Designing a minibinder against Campylobacter YbgC

The target is the acyl-CoA thioester hydrolase YbgC from Campylobacter.

Target sequence: MIKKVYKYKVQFYDVDSLNVVWHGNYVKFLEAARCQFLDDLGFNYTKMKDMGFAYPVAKMEFKFINPLFFNDEFEVEVELLEIESFLKFSYLITKGNLKICKATTSQACVEIVNRQTCYAAPIFLKKLFGDKI

Starting binder sequence: MYVIQNLDDLARYVREVDDPDPSVVRLIAEIFENQDDFLRMLGVDPDKVPVIIVALPGEDPDPDEPGAIRVVIHFVNPGDDVEALVN

Every structure and outcome here comes from computation, and none has been measured.

The first design makes the binder mutations Glu30→Asp, Met41→Leu, Ala55→Ile and Asn77→Arg. Glu30 hydrogen-bonds to target Trp22, Met41 rests against target Val27 and Lys28, and the others have no steady contact. Is predicted binding better afterward, or not?

Result: Not better; about the same. Asp30 still touches target Trp22 but loses the hydrogen bond, Leu41 keeps only target Lys28, and Arg77 grazes target Pro56 and Val110. The starting binder remains the parent, on which the next design is built.

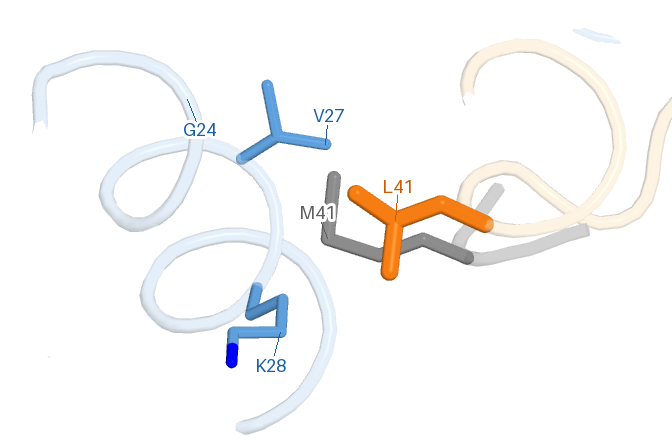
Met41→Leu, with the old side chain gray, the new one orange, and target Gly24, Val27 and Lys28 blue. In every panel, a dashed line is a polar contact in that particular model; the description keeps to bonds found in a majority of the models.

The next design tries Leu27→Trp and Val72→Thr. Leu27, in the binder's second helix, touches target Trp22, His23 and Phe64; Val72, in its third strand, touches target Lys59 and Glu61. Do these mutations compromise predicted binding?

Result: They don't; they strengthen it, and this becomes the parent. Trp27 keeps leucine's partners and also reaches target Gly24, Val27 and Phe62, while Thr72 keeps valine's. The broad indole ring probably fills this largely nonpolar patch better, although neither mutation is tested alone.

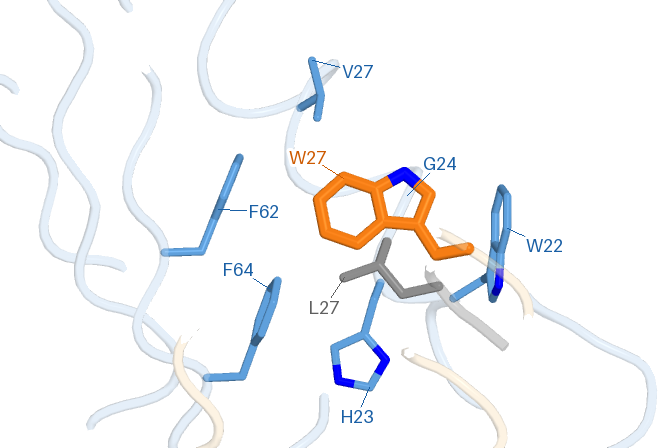
Leu27→Trp among target Trp22, His23, Gly24, Val27, Phe62 and Phe64.

Trp27→Gln replaces that ring, and Leu42→Phe changes a third-helix residue lying against target Val57 and Met60. Is the expected effect on affinity enhancing, neutral or detrimental?

Result: Strongly detrimental in the prediction, so the parent stays. Gln27 hydrogen-bonds to target His23 but leaves the rest of the patch, and Phe42 touches target Val27 and Met60. A polar contact seems a poor substitute for broad packing, though Phe42 may share the blame.

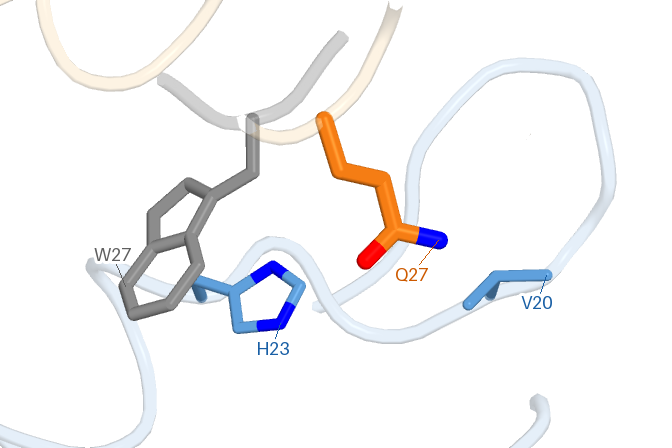
Trp27→Gln near target Val20 and His23, with the old binder laid onto the new pose.

Val24→Leu and Arg26→His alter second-helix residues that touch target His23 and Trp22, respectively. Is this bad news for predicted binding?

Result: Neither good nor bad, and the parent is kept. His26 still lies against target Trp22, while Leu24 only brushes target His23. Both positions appear to allow some variation.

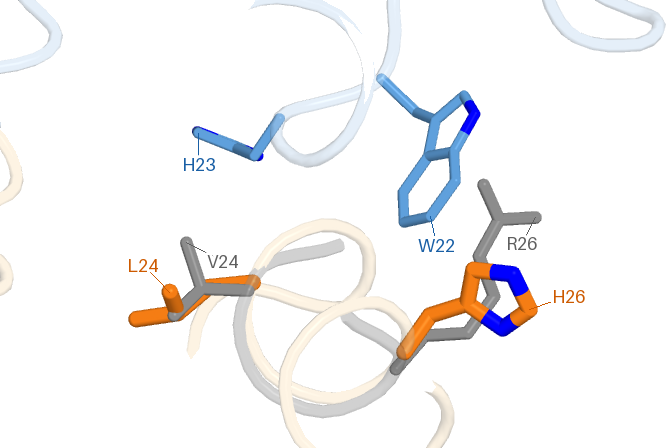
Arg26→His and Val24→Leu beside target Trp22 and His23.

Trp27→Phe shrinks the ring on the nonpolar patch, and Met41→Leu changes the residue against target Val27 and Lys28. Could you order this design without expecting to lose binding?

Result: No, predicted binding drops, and the parent stays. Leu41 keeps methionine's partners, but Phe27 loses target Trp22, Val27 and Phe62. The smaller ring's reduced reach may contribute.

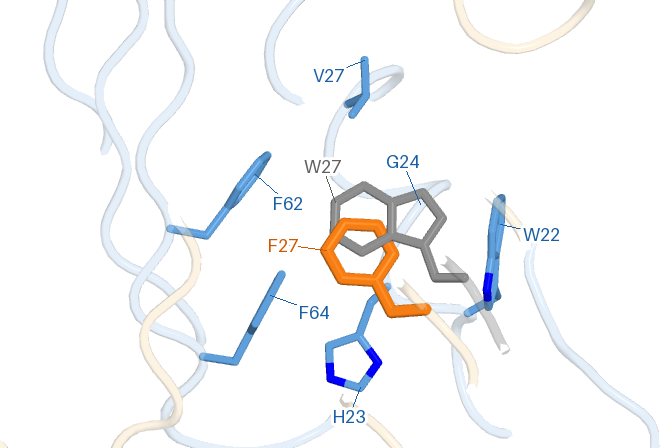
Trp27→Phe among target Trp22, His23, Gly24, Val27, Phe62 and Phe64.

Now Trp27→Phe comes with Ile69→Leu. Trp27 spans the patch, and Ile69, in the third strand, meets target Phe64 through packing and a backbone hydrogen bond. Is modelled binding better, or not?

Result: Not better; roughly unchanged, so neither mutation is kept. Leu69 preserves isoleucine's contacts, and Phe27 loses the same partners as before. The contacts don't explain why that loss is tolerated here.

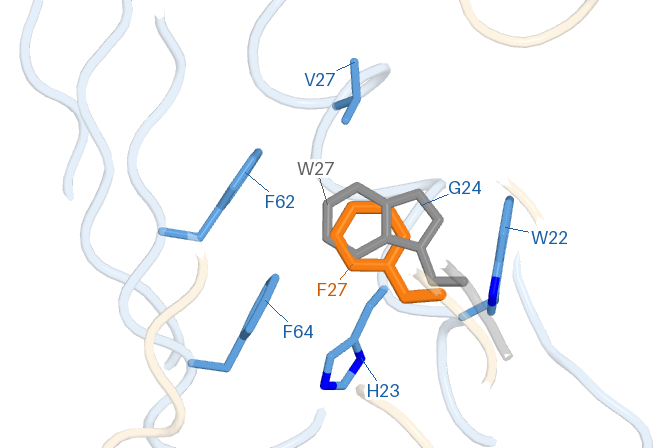
Trp27→Phe with target Trp22, His23, Gly24, Val27, Phe62 and Phe64.

Consider Val24→Leu, Glu30→Asp, His74→Leu and Val86→Leu. Val24 touches target His23, Glu30 target Trp22, and third-strand His74 target Lys59; Val86, in the fourth helix, has no steady partner. Is predicted binding compromised?

Result: No, it improves, and all four mutations enter the parent. Asp30 and Leu74 keep the same partners, while Leu24 grazes target His23 and Leu86 grazes target Lys59. Leucine might suit that lysine's hydrocarbon stem, but such similar contacts don't identify a cause.

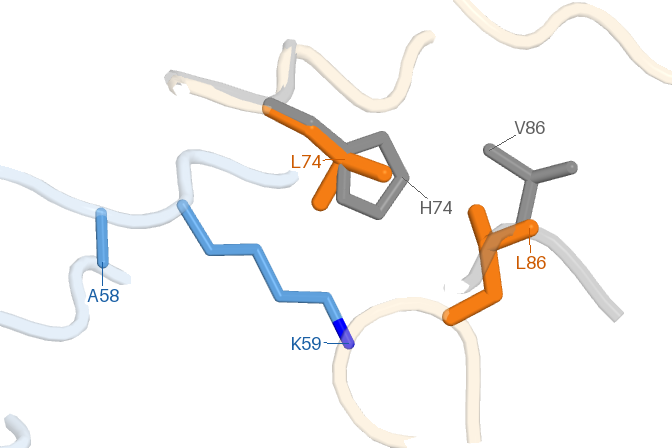
His74→Leu and Val86→Leu near target Ala58 and Lys59.

Another design combines Leu24→Phe, Trp27→Lys, Leu42→Tyr and Ala68→Gly. Leu24 brushes target His23, Trp27 covers the patch, Leu42 touches target Met60, and loop residue Ala68 touches target Lys63 and Ile65. Is the predicted effect enhancing, neutral or detrimental?

Result: Severely detrimental, and the parent stands. No reliable bound arrangement emerges, so new contacts cannot be read. Putting a charge on the nonpolar patch is a plausible cause, but any of the four mutations could contribute.

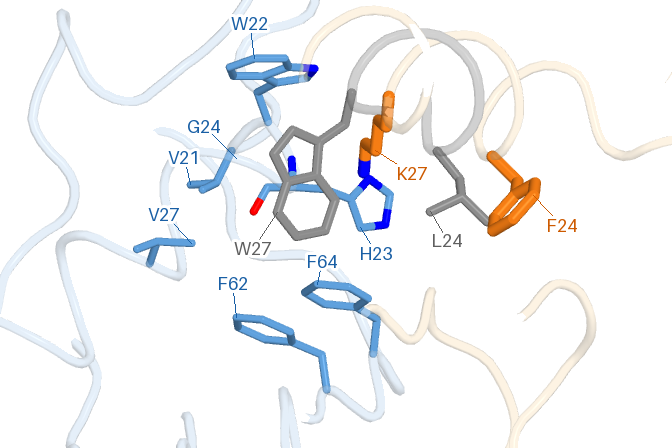
Trp27→Lys and Leu24→Phe laid onto the earlier pose, near target Trp22, His23, Phe62 and Phe64.

Arg26→Lys changes a neighbor of target Trp22, and Ala68→Tyr enlarges the residue against target Lys63 and Ile65. Might this be bad news for modelled binding?

Result: Yes, it's bad news, and both are dropped. Lys26 hardly reaches target Trp22. Tyr68 keeps alanine's partners, but binder Asp62 and Glu65 lose packing against target Lys63 and Ile65, respectively. The bulky ring may disturb the loop.

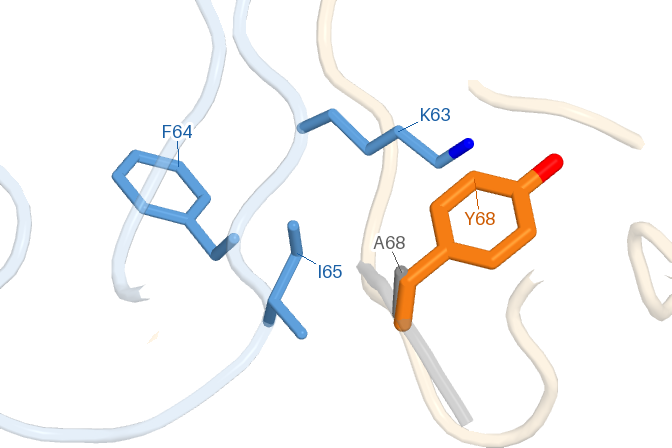
Ala68→Tyr beside target Lys63, Phe64 and Ile65.

Arg26→Phe and Ile69→Tyr put rings where the parent touches target Trp22 and Phe64, respectively. Can you make this pair and expect to keep binding?

Result: No, binding is predicted to fall, so the parent stays. Tyr69 keeps its contacts with target Phe64 and adds a hydrogen bond to target His23. However, Phe26 only skims target Trp22, and binder Arg70 sits near the like charge of target Lys63. These costs may outweigh the new bond.

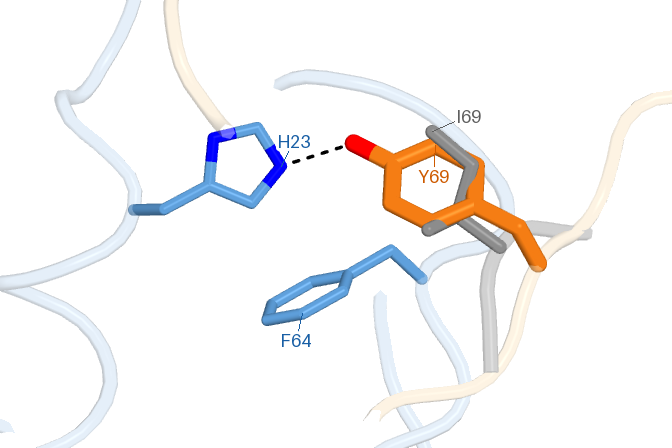
Ile69→Tyr beside target His23 and Phe64.

Trp27→Phe on the patch is now paired with Glu65→Asp. Glu65, in the loop, touches target Lys63 and Ile65 and forms a salt bridge with target Lys99. Is predicted binding better, or not?

Result: Not better; it's worse, and the parent is retained. Asp65 forms salt bridges with target Lys63 and Lys99, while Phe27 loses target Val27, Phe62 and Phe64. Since charge pairing survives, the smaller ring is the likelier cause.

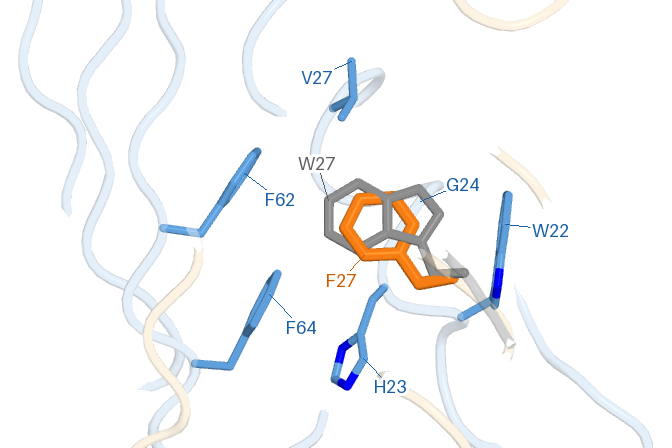
Trp27→Phe against target Trp22, His23, Gly24, Val27, Phe62 and Phe64.

Next come Ser23→Asp and Ile69→Leu. Ser23, in the second helix, hydrogen-bonds to target His23, and Ile69 pairs with target Phe64. Does this compromise computed binding?

Result: No, it is intact, though without a gain the parent stays. Leu69 keeps isoleucine's contacts. Asp23 loses the hydrogen bond and lies near the like charge of target Asp16, which suggests that serine's bond is dispensable.

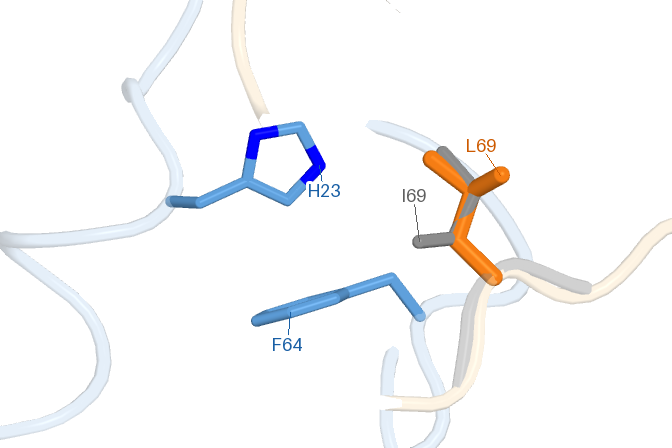
Ile69→Leu beside target His23 and Phe64.

This design joins Trp27→Phe with Glu33→Leu. Trp27 covers the patch, whereas Glu33, on the same helix, has no steady target contact. How would you classify the predicted effect: enhancing, neutral or detrimental?

Result: Detrimental, leaving the parent in place. Leu33 finds no partner, and Phe27 again loses target Val27, Phe62 and Phe64. Lost ring packing is the likely reason, though an indirect effect of Leu33 remains possible.

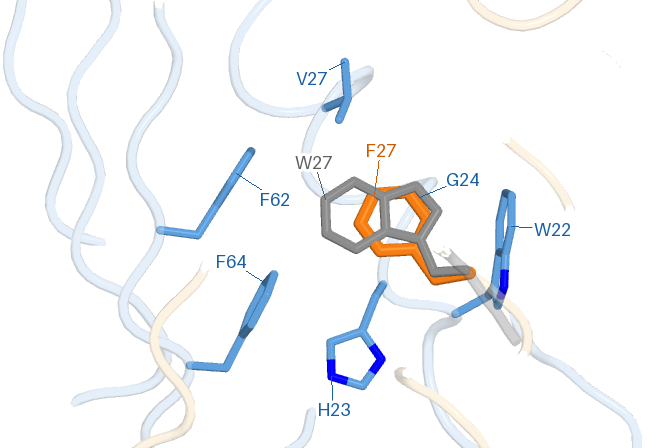
Trp27→Phe near target Trp22, His23, Gly24, Val27, Phe62 and Phe64.

Take Lys48→Phe and Ile53→Arg. Lys48, in a loop, lies near target Arg115; Ile53, in the second strand, has no steady target contact. Is this bad news for predicted binding?

Result: No, it's good news, and this becomes the parent. Neither new side chain steadily touches the target. Elsewhere, binder Ser23 gains a hydrogen bond to the backbone of target His23, and binder Leu42 a backbone bond with target Val57, while some strand and loop packing is lost. Relieving repulsion between positive charges may help, but the mutations are not separated.

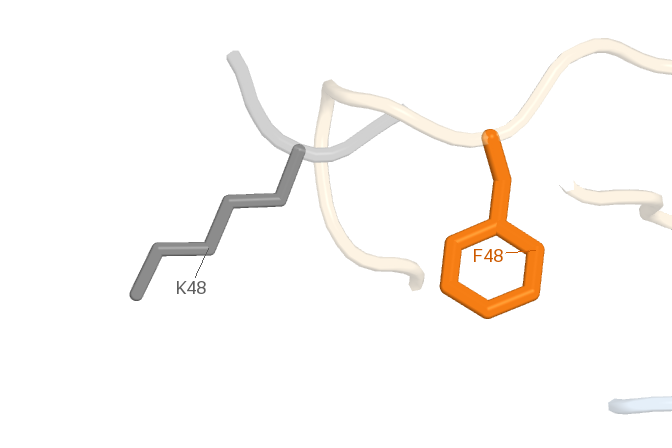
Lys48→Phe, with the old binder laid onto the new pose and no target residue close enough to draw.

Now consider Arg26→Gln, Asp62→Asn, Arg70→Asn and Val71→Arg. Arg26 touches target Trp22. Asp62 forms a salt bridge with target Lys63, which Arg70 also touches. Val71 rests on target Phe64 and shares a backbone bond with target Phe62. Could you order this without expecting weaker binding?

Result: No, predicted binding drops sharply, and the parent stays. Asn62 trades the salt bridge for a backbone hydrogen bond, Gln26 grazes target Trp22, and Asn70 and Arg71 keep the old partners. Losing an acid near target lysines and placing a charge against target Phe64 are both plausible causes.

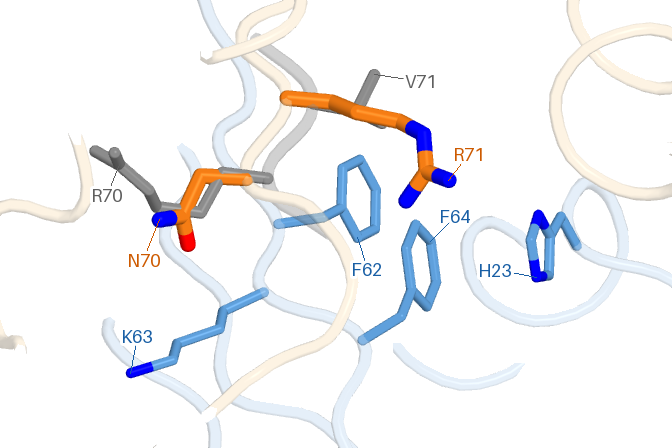
Val71→Arg and Arg70→Asn near target His23, Phe62, Lys63 and Phe64.

Arg26→Gln returns with Phe75→Ile. Arg26 touches target Trp22, and third-strand Phe75 touches target Val57 and Ala58. Is predicted binding better, or not?

Result: Not better; about the same, so the parent is kept. Gln26 has no steady contact, and Ile75 loses target Val57 but gains a backbone bond with target Ala58. Tolerance of Gln26 here suggests that the previous drop owes more to the other mutations.

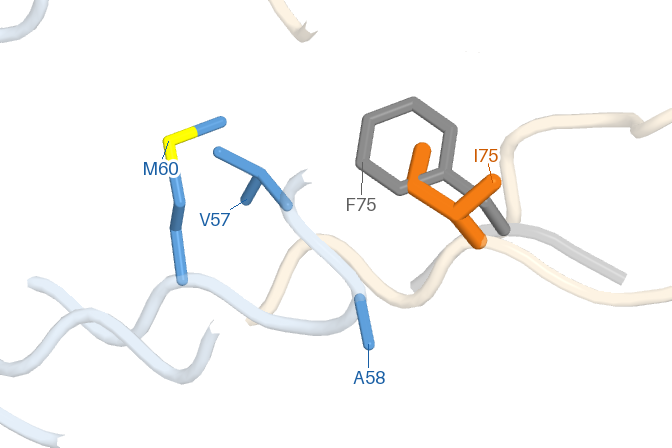
Phe75→Ile beside target Val57, Ala58 and Met60.

The best design overall carries Val24→Leu, Leu27→Trp, Glu30→Asp, Lys48→Phe, Ile53→Arg, Val72→Thr, His74→Leu and Val86→Leu. Its interface is confidently modelled and predicted to be far better than the starting one.

Final binder sequence: MYVIQNLDDLARYVREVDDPDPSLVRWIADIFENQDDFLRMLGVDPDFVPVIRVALPGEDPDPDEPGAIRVTILFVNPGDDVEALLN

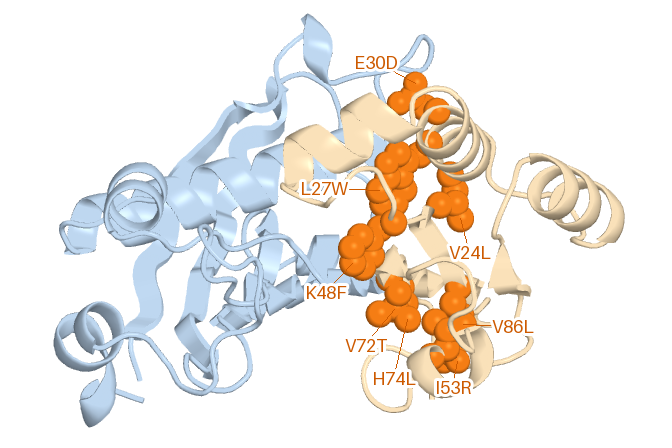
The final complex, with the target pale blue, the binder pale orange, and side chains that differ from the start as orange spheres.

The predictions favor tryptophan at binder position 27, covering target Trp22, His23, Gly24, Val27, Phe62 and Phe64. Designs with phenylalanine there usually fare worse, and those with glutamine or lysine far worse, always alongside other mutations.

They also favor a binder strand whose positions 69, 71 and 73 form backbone bonds with target Phe64, Phe62 and Met60. Aliphatic side chains suit it: isoleucine or leucine at 69, valine at 71 and isoleucine at 73. In the best design, binder Leu42 covers target Val57 and Met60, and acids at binder positions 62 and 65 pair with target Lys63, Lys99 and Lys102.

Binder positions 23, 24, 26, 30 and 75 accept some substitutions. With less certainty, because the mutations come in groups, the predictions favor avoiding a positive charge at binder positions 48 and 71, loss of the acid at 62, and bulky rings at 42, 68 and 69.